The target was bacterial carbamate kinase.

Target sequence: MMEKRLVIALGGNAILSDDPSAKAQQFAINKTAKYLTDFIKEGYQLIVSHGNGPQVGNLLLQQAAAVSEKNPAMPLDTCVAMTEGSIGYWLQNALQNQLKKQGVKKEVISVVTQVIVSEQDPAFQKPTKPVGPFLSKEEAKIEMENTSATFVEDAGRGWRKVVPSPKPQGIEEAGAIKKND

Starting binder sequence: METLLQKIFKNPDEYTVILGGNIMYYDEEKGAYVFFVYDENGETKEVDADDDSADYKLVIIDLDN

Here is the predicted structure of the unmutated complex.
């Protein structure tokens, strides 16, 4: 086999830095697209994966700041999907434009994915991944009394909700049917 | 019926794919990062990031570990 395959893992911080504006993130993505095009021109076959941790965090803060009875906050899994969509759009657009500018004939496709986990993963009984805004201790107590949510103190910065972080077993495109017995 | 990802992985000269999920995790038993790819049958497959014999090479930009 003569082709070489690269998995490019882009962390959310490769995209989101000191300036959280869409313009600044798109500028960083445009720079990344130039490097990705160089790999493609050298004969590499790319799979580009991107994270969204910082973007989800910012979006959750925006949800919390705007929530009302007529405008309910989007849940975490939807915010993850929303940021997969927005970052995927930015990356696909930037890379497609750079490839066309440099005369490289390749299609770029963004796919919203979801992670396959075992329902039996013990992590579901032991939430550890912090999400969402910082609350006071009293606010966290109220939430834990009114919901099944778990909150922990984060290094004196306040209290945050923790959710399970089960071990990934695989990935699939959103909407795929999982085959299990 | 062939899934979209199966079609993309079978035609690497025509497609570059962007995956919005985190396809990588740290495996504490191995002491190494592991990432997922699809094989030719459409099944997911784990690849150790430090496996020099693998058909895939991992390039990591700005990791939040």

All structures and binding outcomes described here were computed predictions, not measurements.

## Round 1: positions 36 and 56

Leucine in place of Phe36, with arginine in place of Tyr56, impaired predicted binding. In the starting binder, Phe36 lay across the target's Pro168 to Ile171, while Tyr56 hydrogen-bonded to target Arg5 and rested against Arg5, Val7 and Ile47. The variant could not be placed reliably. Losing either aromatic ring may have been responsible, and the starting design remained the running best.

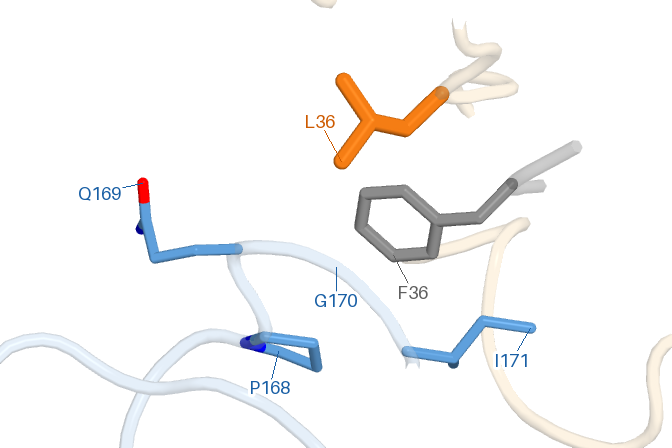
Leucine in place of Phe36, overlaid on the earlier pose, with the old side chain gray, the new one orange and target Pro168 to Ile171 blue. Throughout, dashed lines are the polar contacts of just the one model drawn; the text counts only contacts that most of the models share.

## Round 2: positions 12 and 14

With leucine in place of Pro12 and tyrosine in place of Glu14, the modelled interaction benefited greatly. Binder Leu12 kept proline's contacts with target Gln45 and Lys106 and also reached Ile47. Binder Tyr14 retained the backbone pairing with target Glu107 and added packing against it, though binder Asp13 lost its hydrogen bond to target Gln45. More nonpolar contact or less repulsion between glutamates could explain the gain. Both edits were carried forward.

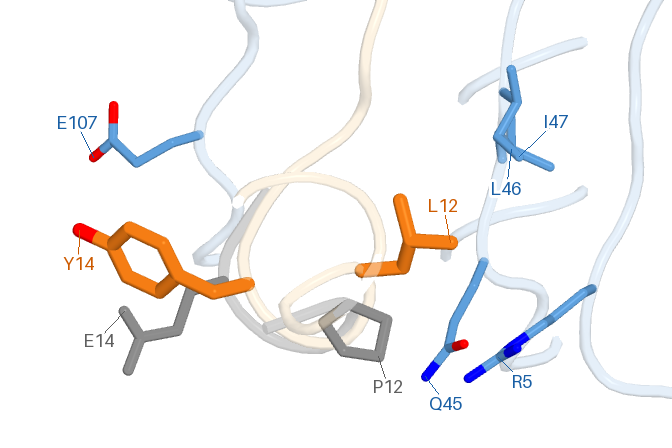
Leucine in place of Pro12 and tyrosine in place of Glu14, near target Gln45, Ile47 and Glu107.

## Round 3: positions 23 and 57

The binder bearing alanine in place of Ile23 and proline in place of Lys57 fell far short of the running best in the predictions, and its position became uncertain. Binder Ile23 had nestled against target Ser49 and Ile171, and binder Lys57 had paired with the backbone of target Arg5 and Val7. Proline lacks an amide hydrogen and plausibly disrupted that pairing, although shortening the isoleucine may also have mattered. Neither edit was kept.

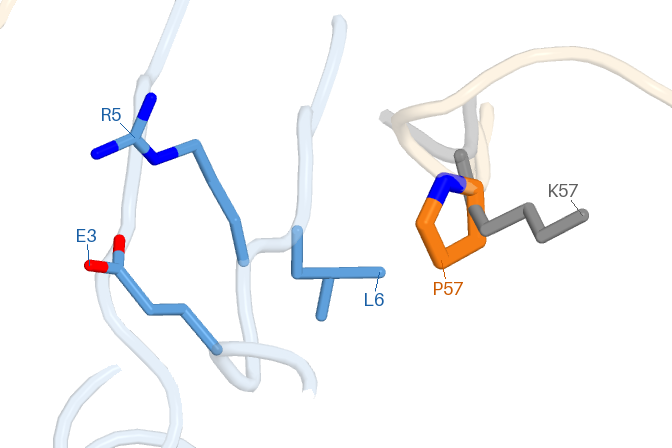
Proline in place of Lys57, beside target Glu3, Arg5 and Leu6.

## Round 4: positions 14 and 17

Versus the running best, a binder with lysine in place of Tyr14 and alanine in place of Val17 was predicted to bind better. Backbone bonds to target Glu107 and Val48 survived, but tyrosine's packing on Glu107 disappeared, as did valine's on target Ile47 and Ile109. These losses did not explain the improvement. Lysine might have complemented the nearby glutamate, though no salt bridge appeared. Both edits entered the running best.

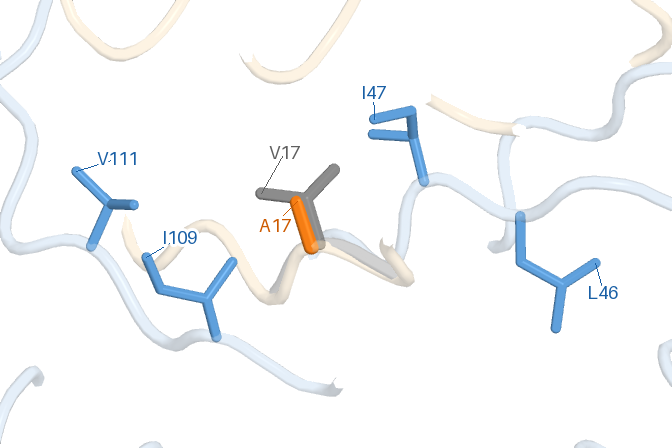
Alanine in place of Val17, among target Leu46, Ile47, Ile109 and Val111.

## Round 5: positions 56 and 63

Glutamate in place of Tyr56, with methionine in place of Leu63, was expected to strongly disfavor complex formation. Binder Glu56 formed a salt bridge with target Arg5, while binder Met63 kept leucine's contact with target Tyr35 but lost Ala14. As in round 1, removing the tyrosine accompanied a decline, suggesting that its ring suited this site better than a charge, although neither round isolated that edit. The pair was discarded.

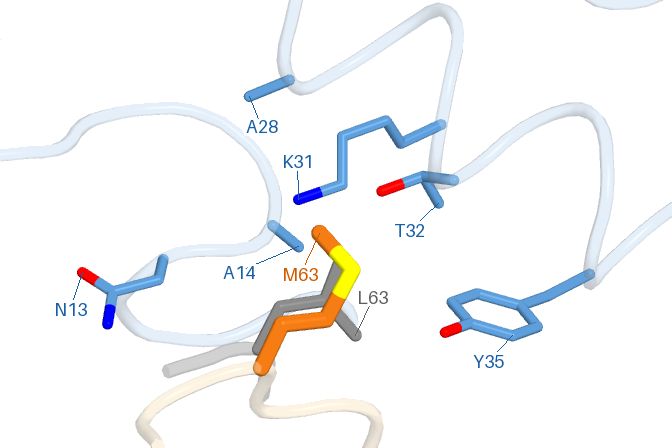
Methionine in place of Leu63, near target Ala14, Lys31, Thr32 and Tyr35.

## Round 6: position 65

Histidine in place of Asn65 made little difference to predicted binding. The binder's terminal asparagine had no persistent partner, and histidine only grazed target Ser17. This end of the chain probably contributed little to recognition, and the asparagine stayed.

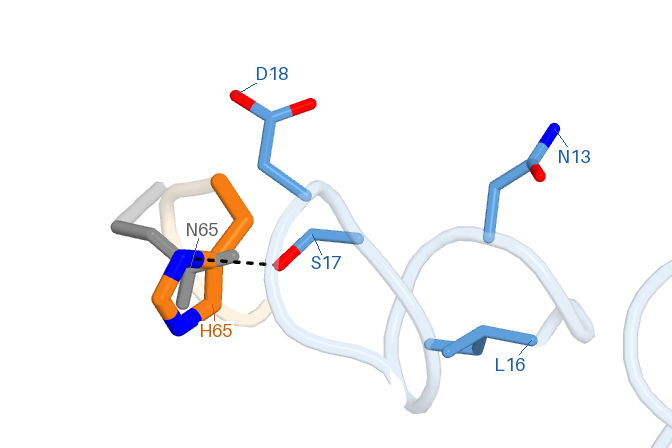
Histidine in place of Asn65, near target Asn13, Leu16, Ser17 and Asp18.

## Round 7: positions 14 and 63

With glutamate in place of Lys14 and isoleucine in place of Leu63, the computed interaction was essentially unaffected. Binder Glu14 preserved the backbone pairing with target Glu107. Binder Ile63 left target Ala14 and settled against the helix bearing Lys31, Thr32 and Tyr35. Unless the edits offset each other, charge at binder position 14 mattered little, which weakened the electrostatic readings of rounds 2 and 4. Neither edit was adopted.

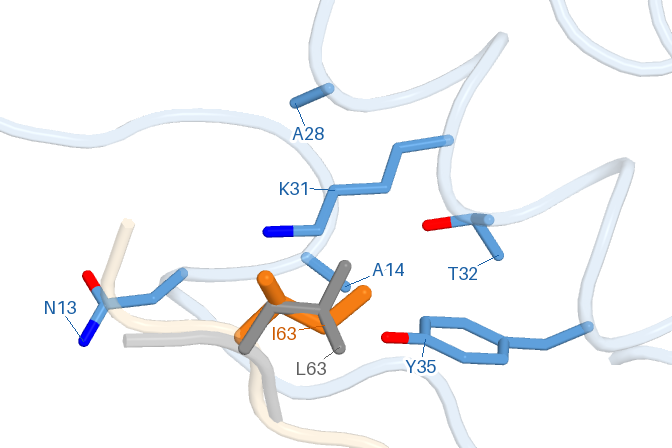
Isoleucine in place of Leu63, near target Ala14, Lys31, Thr32 and Tyr35.

## Round 8: position 4

The binder bearing proline in place of Leu4 was predicted to perform like the running best. Leucine had touched target Val111 and Glu173 and made a backbone hydrogen bond to the latter. Proline kept only the packing against Glu173, while binder Tyr15 gained contact with target Ile109. Helices often accept proline near their beginning, which may explain the tolerance here. Leucine was retained.

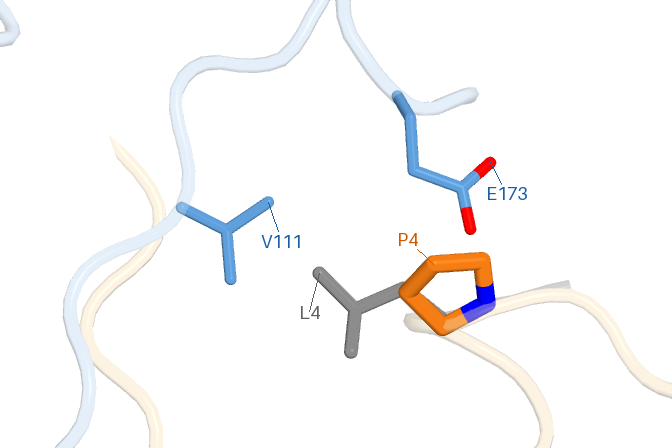
Proline in place of Leu4, beside target Val111 and Glu173.

## Round 9: positions 17 and 59

Versus the running best, a binder with tyrosine in place of Ala17 and leucine in place of Val59 was modelled to bind much worse. Binder Tyr17 added contacts with target Leu46 and Ile109. Binder Leu59 kept its backbone pairing but exchanged the target's strand residues Leu6 and Ile8 for helical Phe39. Valine, branched near the backbone, may have fitted that strand better. Alternatively, the bulky tyrosine may have disturbed the binder's helix, whose contacts also shifted. Both edits were dropped.

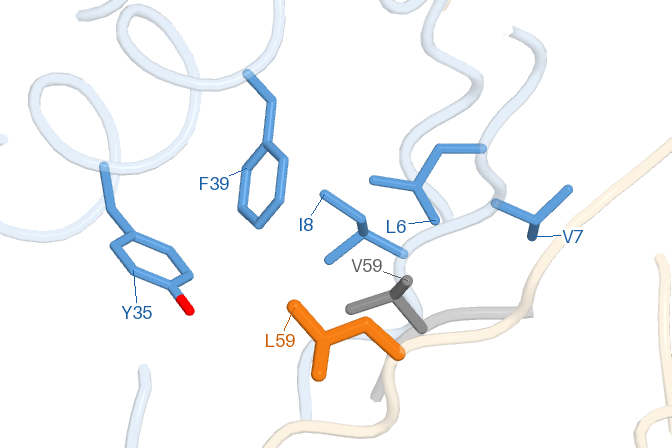
Leucine in place of Val59, among target Leu6, Ile8, Tyr35 and Phe39.

## Round 10: positions 20 and 21

Serine in place of Gly20, with tyrosine in place of Gly21, was predicted to disfavor complex formation. Binder Ser20 hydrogen-bonded to target Glu84, Val111 and Thr113, and binder Tyr21 leaned on target Val115 and paired with the backbone of His50. The richer contacts did not account for the decline. Where the binder's first strand turned into a loop, glycine may have allowed backbone angles that other residues adopt only with strain. Both glycines stayed.

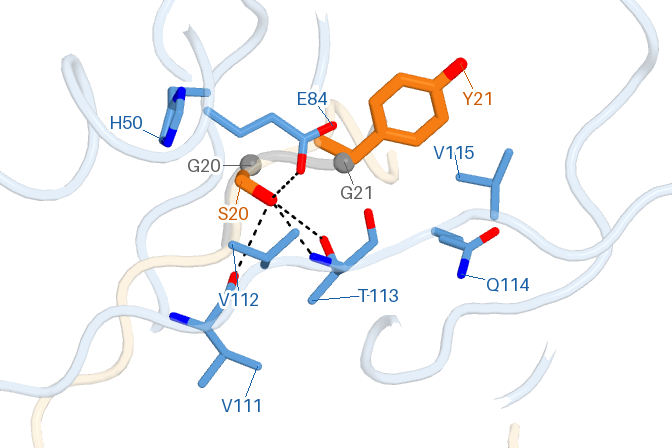
Serine in place of Gly20 and tyrosine in place of Gly21, near target His50, Glu84, Val111, Thr113 and Val115.

## Round 11: positions 35 and 55

Lysine in place of Phe35, with leucine in place of Asp55, severely impaired predicted binding, and no dependable arrangement of the complex emerged. Binder Phe35 had covered target Val7, whereas binder Asp55 had merely brushed target Arg5. Putting a charge against the nonpolar valine was a plausible cause, but the effects of the edits could not be separated. Neither was kept.

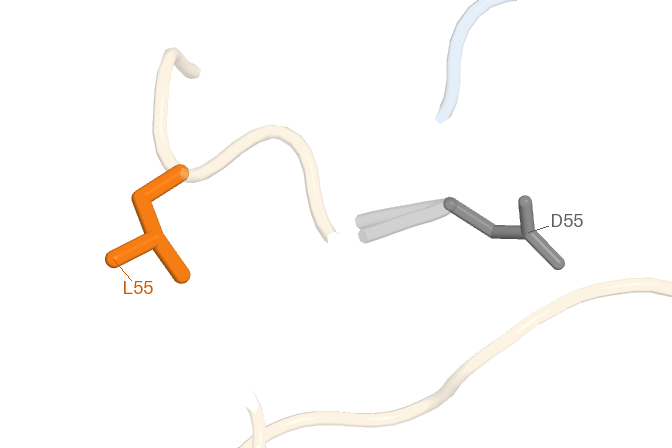
Leucine in place of Asp55, overlaid on the earlier pose, with no target residue close enough to be drawn.

## Round 12: position 15

With lysine in place of Tyr15, the modelled interaction suffered greatly. The tyrosine, in the binder's first strand, had rested against target Glu107. Although lysine offered an opposite charge, the variant found no convincing position on the target. This single edit suggested that the ring's broad surface, or its support of the strand, mattered more than charge pairing. Tyrosine was retained.

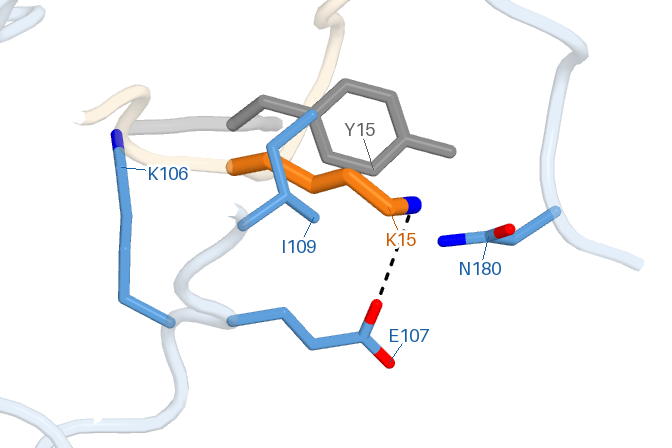
Lysine in place of Tyr15, near target Lys106, Glu107 and Ile109.

## Round 13: position 44

The binder bearing leucine in place of Thr44 outperformed the running best in the predictions. Threonine, in the binder's fourth strand, had made no lasting contact, whereas leucine lightly touched target Gln169, Gly170 and Ile171. It may have extended the nonpolar cover that binder Phe36 gave this stretch, although the new contact was faint and binder Leu5 lost touch with target Val111. The edit was carried forward.

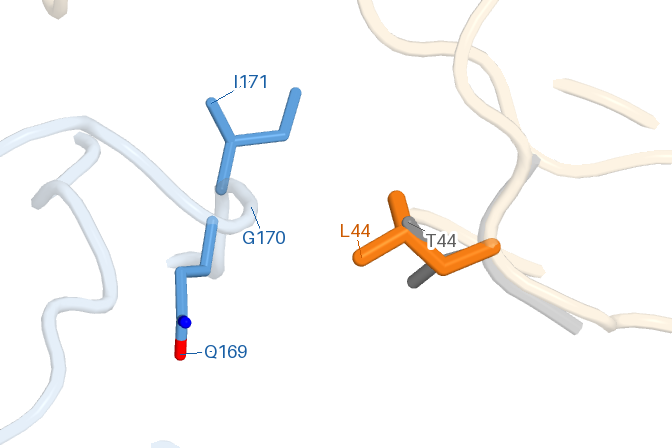
Leucine in place of Thr44, beside target Gln169, Gly170 and Ile171.

## Round 14: positions 18 and 22

Versus the running best, a binder with proline in place of Ile18 and isoleucine in place of Asn22 was expected to bind far worse, and its placement was unresolved. Binder Ile18 had paired with the backbone of target Ile109 and Val111 while fitting against Leu91, Gln92, Val108 and Ser110. Binder Asn22 had only skimmed target Val115 and Ile171. Proline probably compromised both pairing and packing, though it was not tested alone. Both edits were discarded.

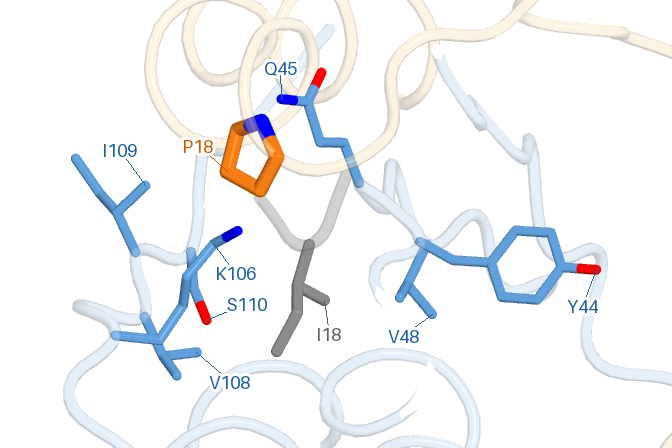
Proline in place of Ile18, overlaid on the earlier pose, near target Val48, Val108, Ile109 and Ser110.

## Round 15: positions 12 and 40

Valine in place of Leu12, with phenylalanine in place of Glu40, was computed to disfavor complex formation. Valine kept leucine's partners and added target Arg5, while phenylalanine reached target Glu3 and Arg5. However, binder Lys14 lost its backbone pairing with target Glu107, and binder Ile23 parted from target Val7. New packing against charged residues apparently did not repay those losses. The running best was unchanged.

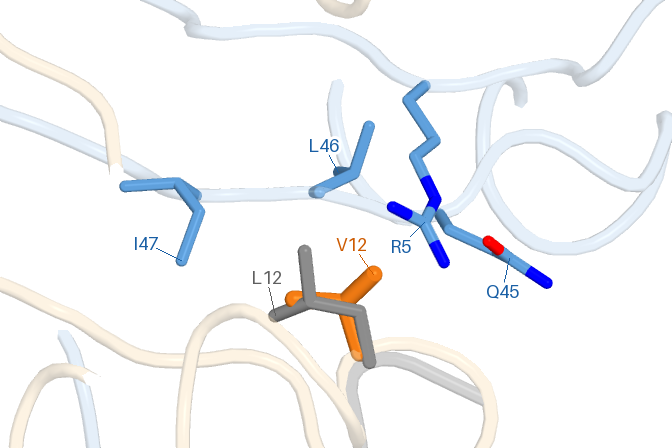
Valine in place of Leu12, near target Arg5, Gln45, Leu46 and Ile47.

## Round 16: positions 9 and 13

Arginine in place of Phe9, with leucine in place of Asp13, sharply weakened predicted binding and left the geometry of the complex in doubt. Phe9, on the binder's helix, had pressed against target Ile47, while binder Asp13 had scarcely met target Gln45 and Lys106. Arginine was probably a poor partner for the hydrophobic isoleucine, but losing aspartate could also have altered the binder's loop. Neither edit was adopted.

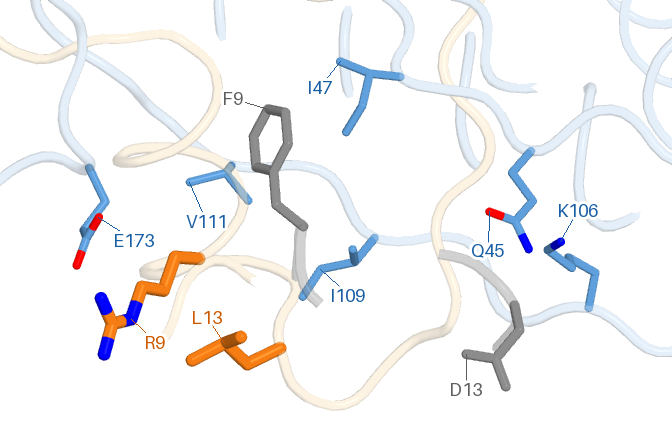
Arginine in place of Phe9 and leucine in place of Asp13, overlaid on the earlier pose, near target Gln45, Ile47 and Lys106.

## Round 17: positions 24 and 61

With valine in place of Met24 and phenylalanine in place of Ile61, the predicted interaction benefited. Valine touched target Ala9, as methionine had. Phenylalanine preserved the backbone pairing with target Ala9 and Gly11 and the packing on Leu10, giving up Ile8 to reach Ala14, Thr32 and Tyr35. The ring plausibly filled space between the target's strand and helix, though the valine may have contributed too. Both edits were kept.

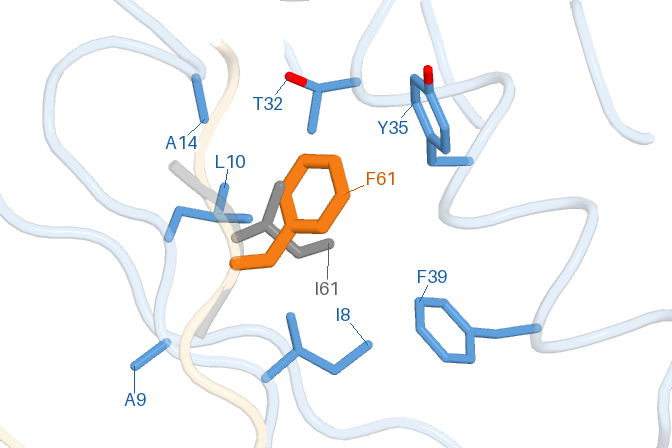
Phenylalanine in place of Ile61, among target Ile8, Leu10, Ala14, Thr32 and Tyr35.

## What the predictions favored

The best design overall was predicted to bind far better than the start, and carried Leu12, Lys14, Ala17, Val24, Leu44 and Phe61.

Final binder sequence: METLLQKIFKNLDKYTAILGGNIVYYDEEKGAYVFFVYDENGELKEVDADDDSADYKLVIFDLDN

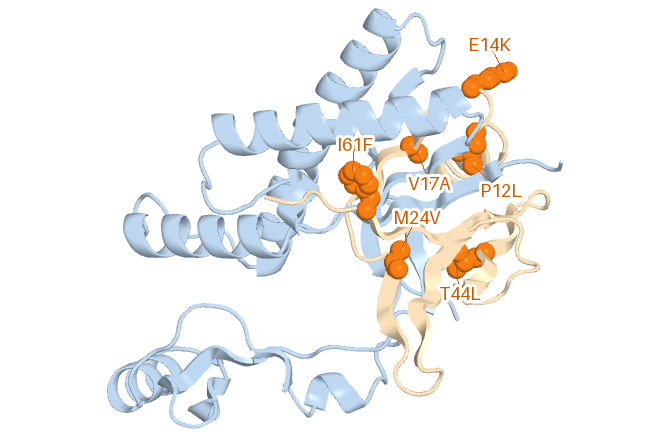
The whole final complex, with the target pale blue, the binder pale orange and side chains that differ from the start as orange spheres.

The predictions favored a binder that paired its strands with the target's backbone. Binder residues 14 to 20 ran along target Glu107 to Val111 and Val48 to His50, while binder residues 57 to 61 followed target Arg5 to Gly11. In and beside these binder strands, the preferred designs had an aromatic ring at 15, a small side chain at 17, branched hydrophobic residues at 18 and 59 (isoleucine and valine), and glycines at 20 and 21.

Around that framework, the models favored nonpolar cover: binder Phe9 and Leu12 on target Ile47, binder Phe35 and Tyr56 on target Val7, binder Ile23, Phe36 and Leu44 near target Ile171, and binder Phe61 against target Thr32 and Tyr35. Binder positions 4, 14 and 65 appeared more permissive.

The predictions argued against proline in the pairing strands and against charges in place of interface aromatics, although among those edits only the replacement of binder Tyr15 was tested alone. Extra hydrogen bonds or salt bridges were not enough to ensure better predicted binding.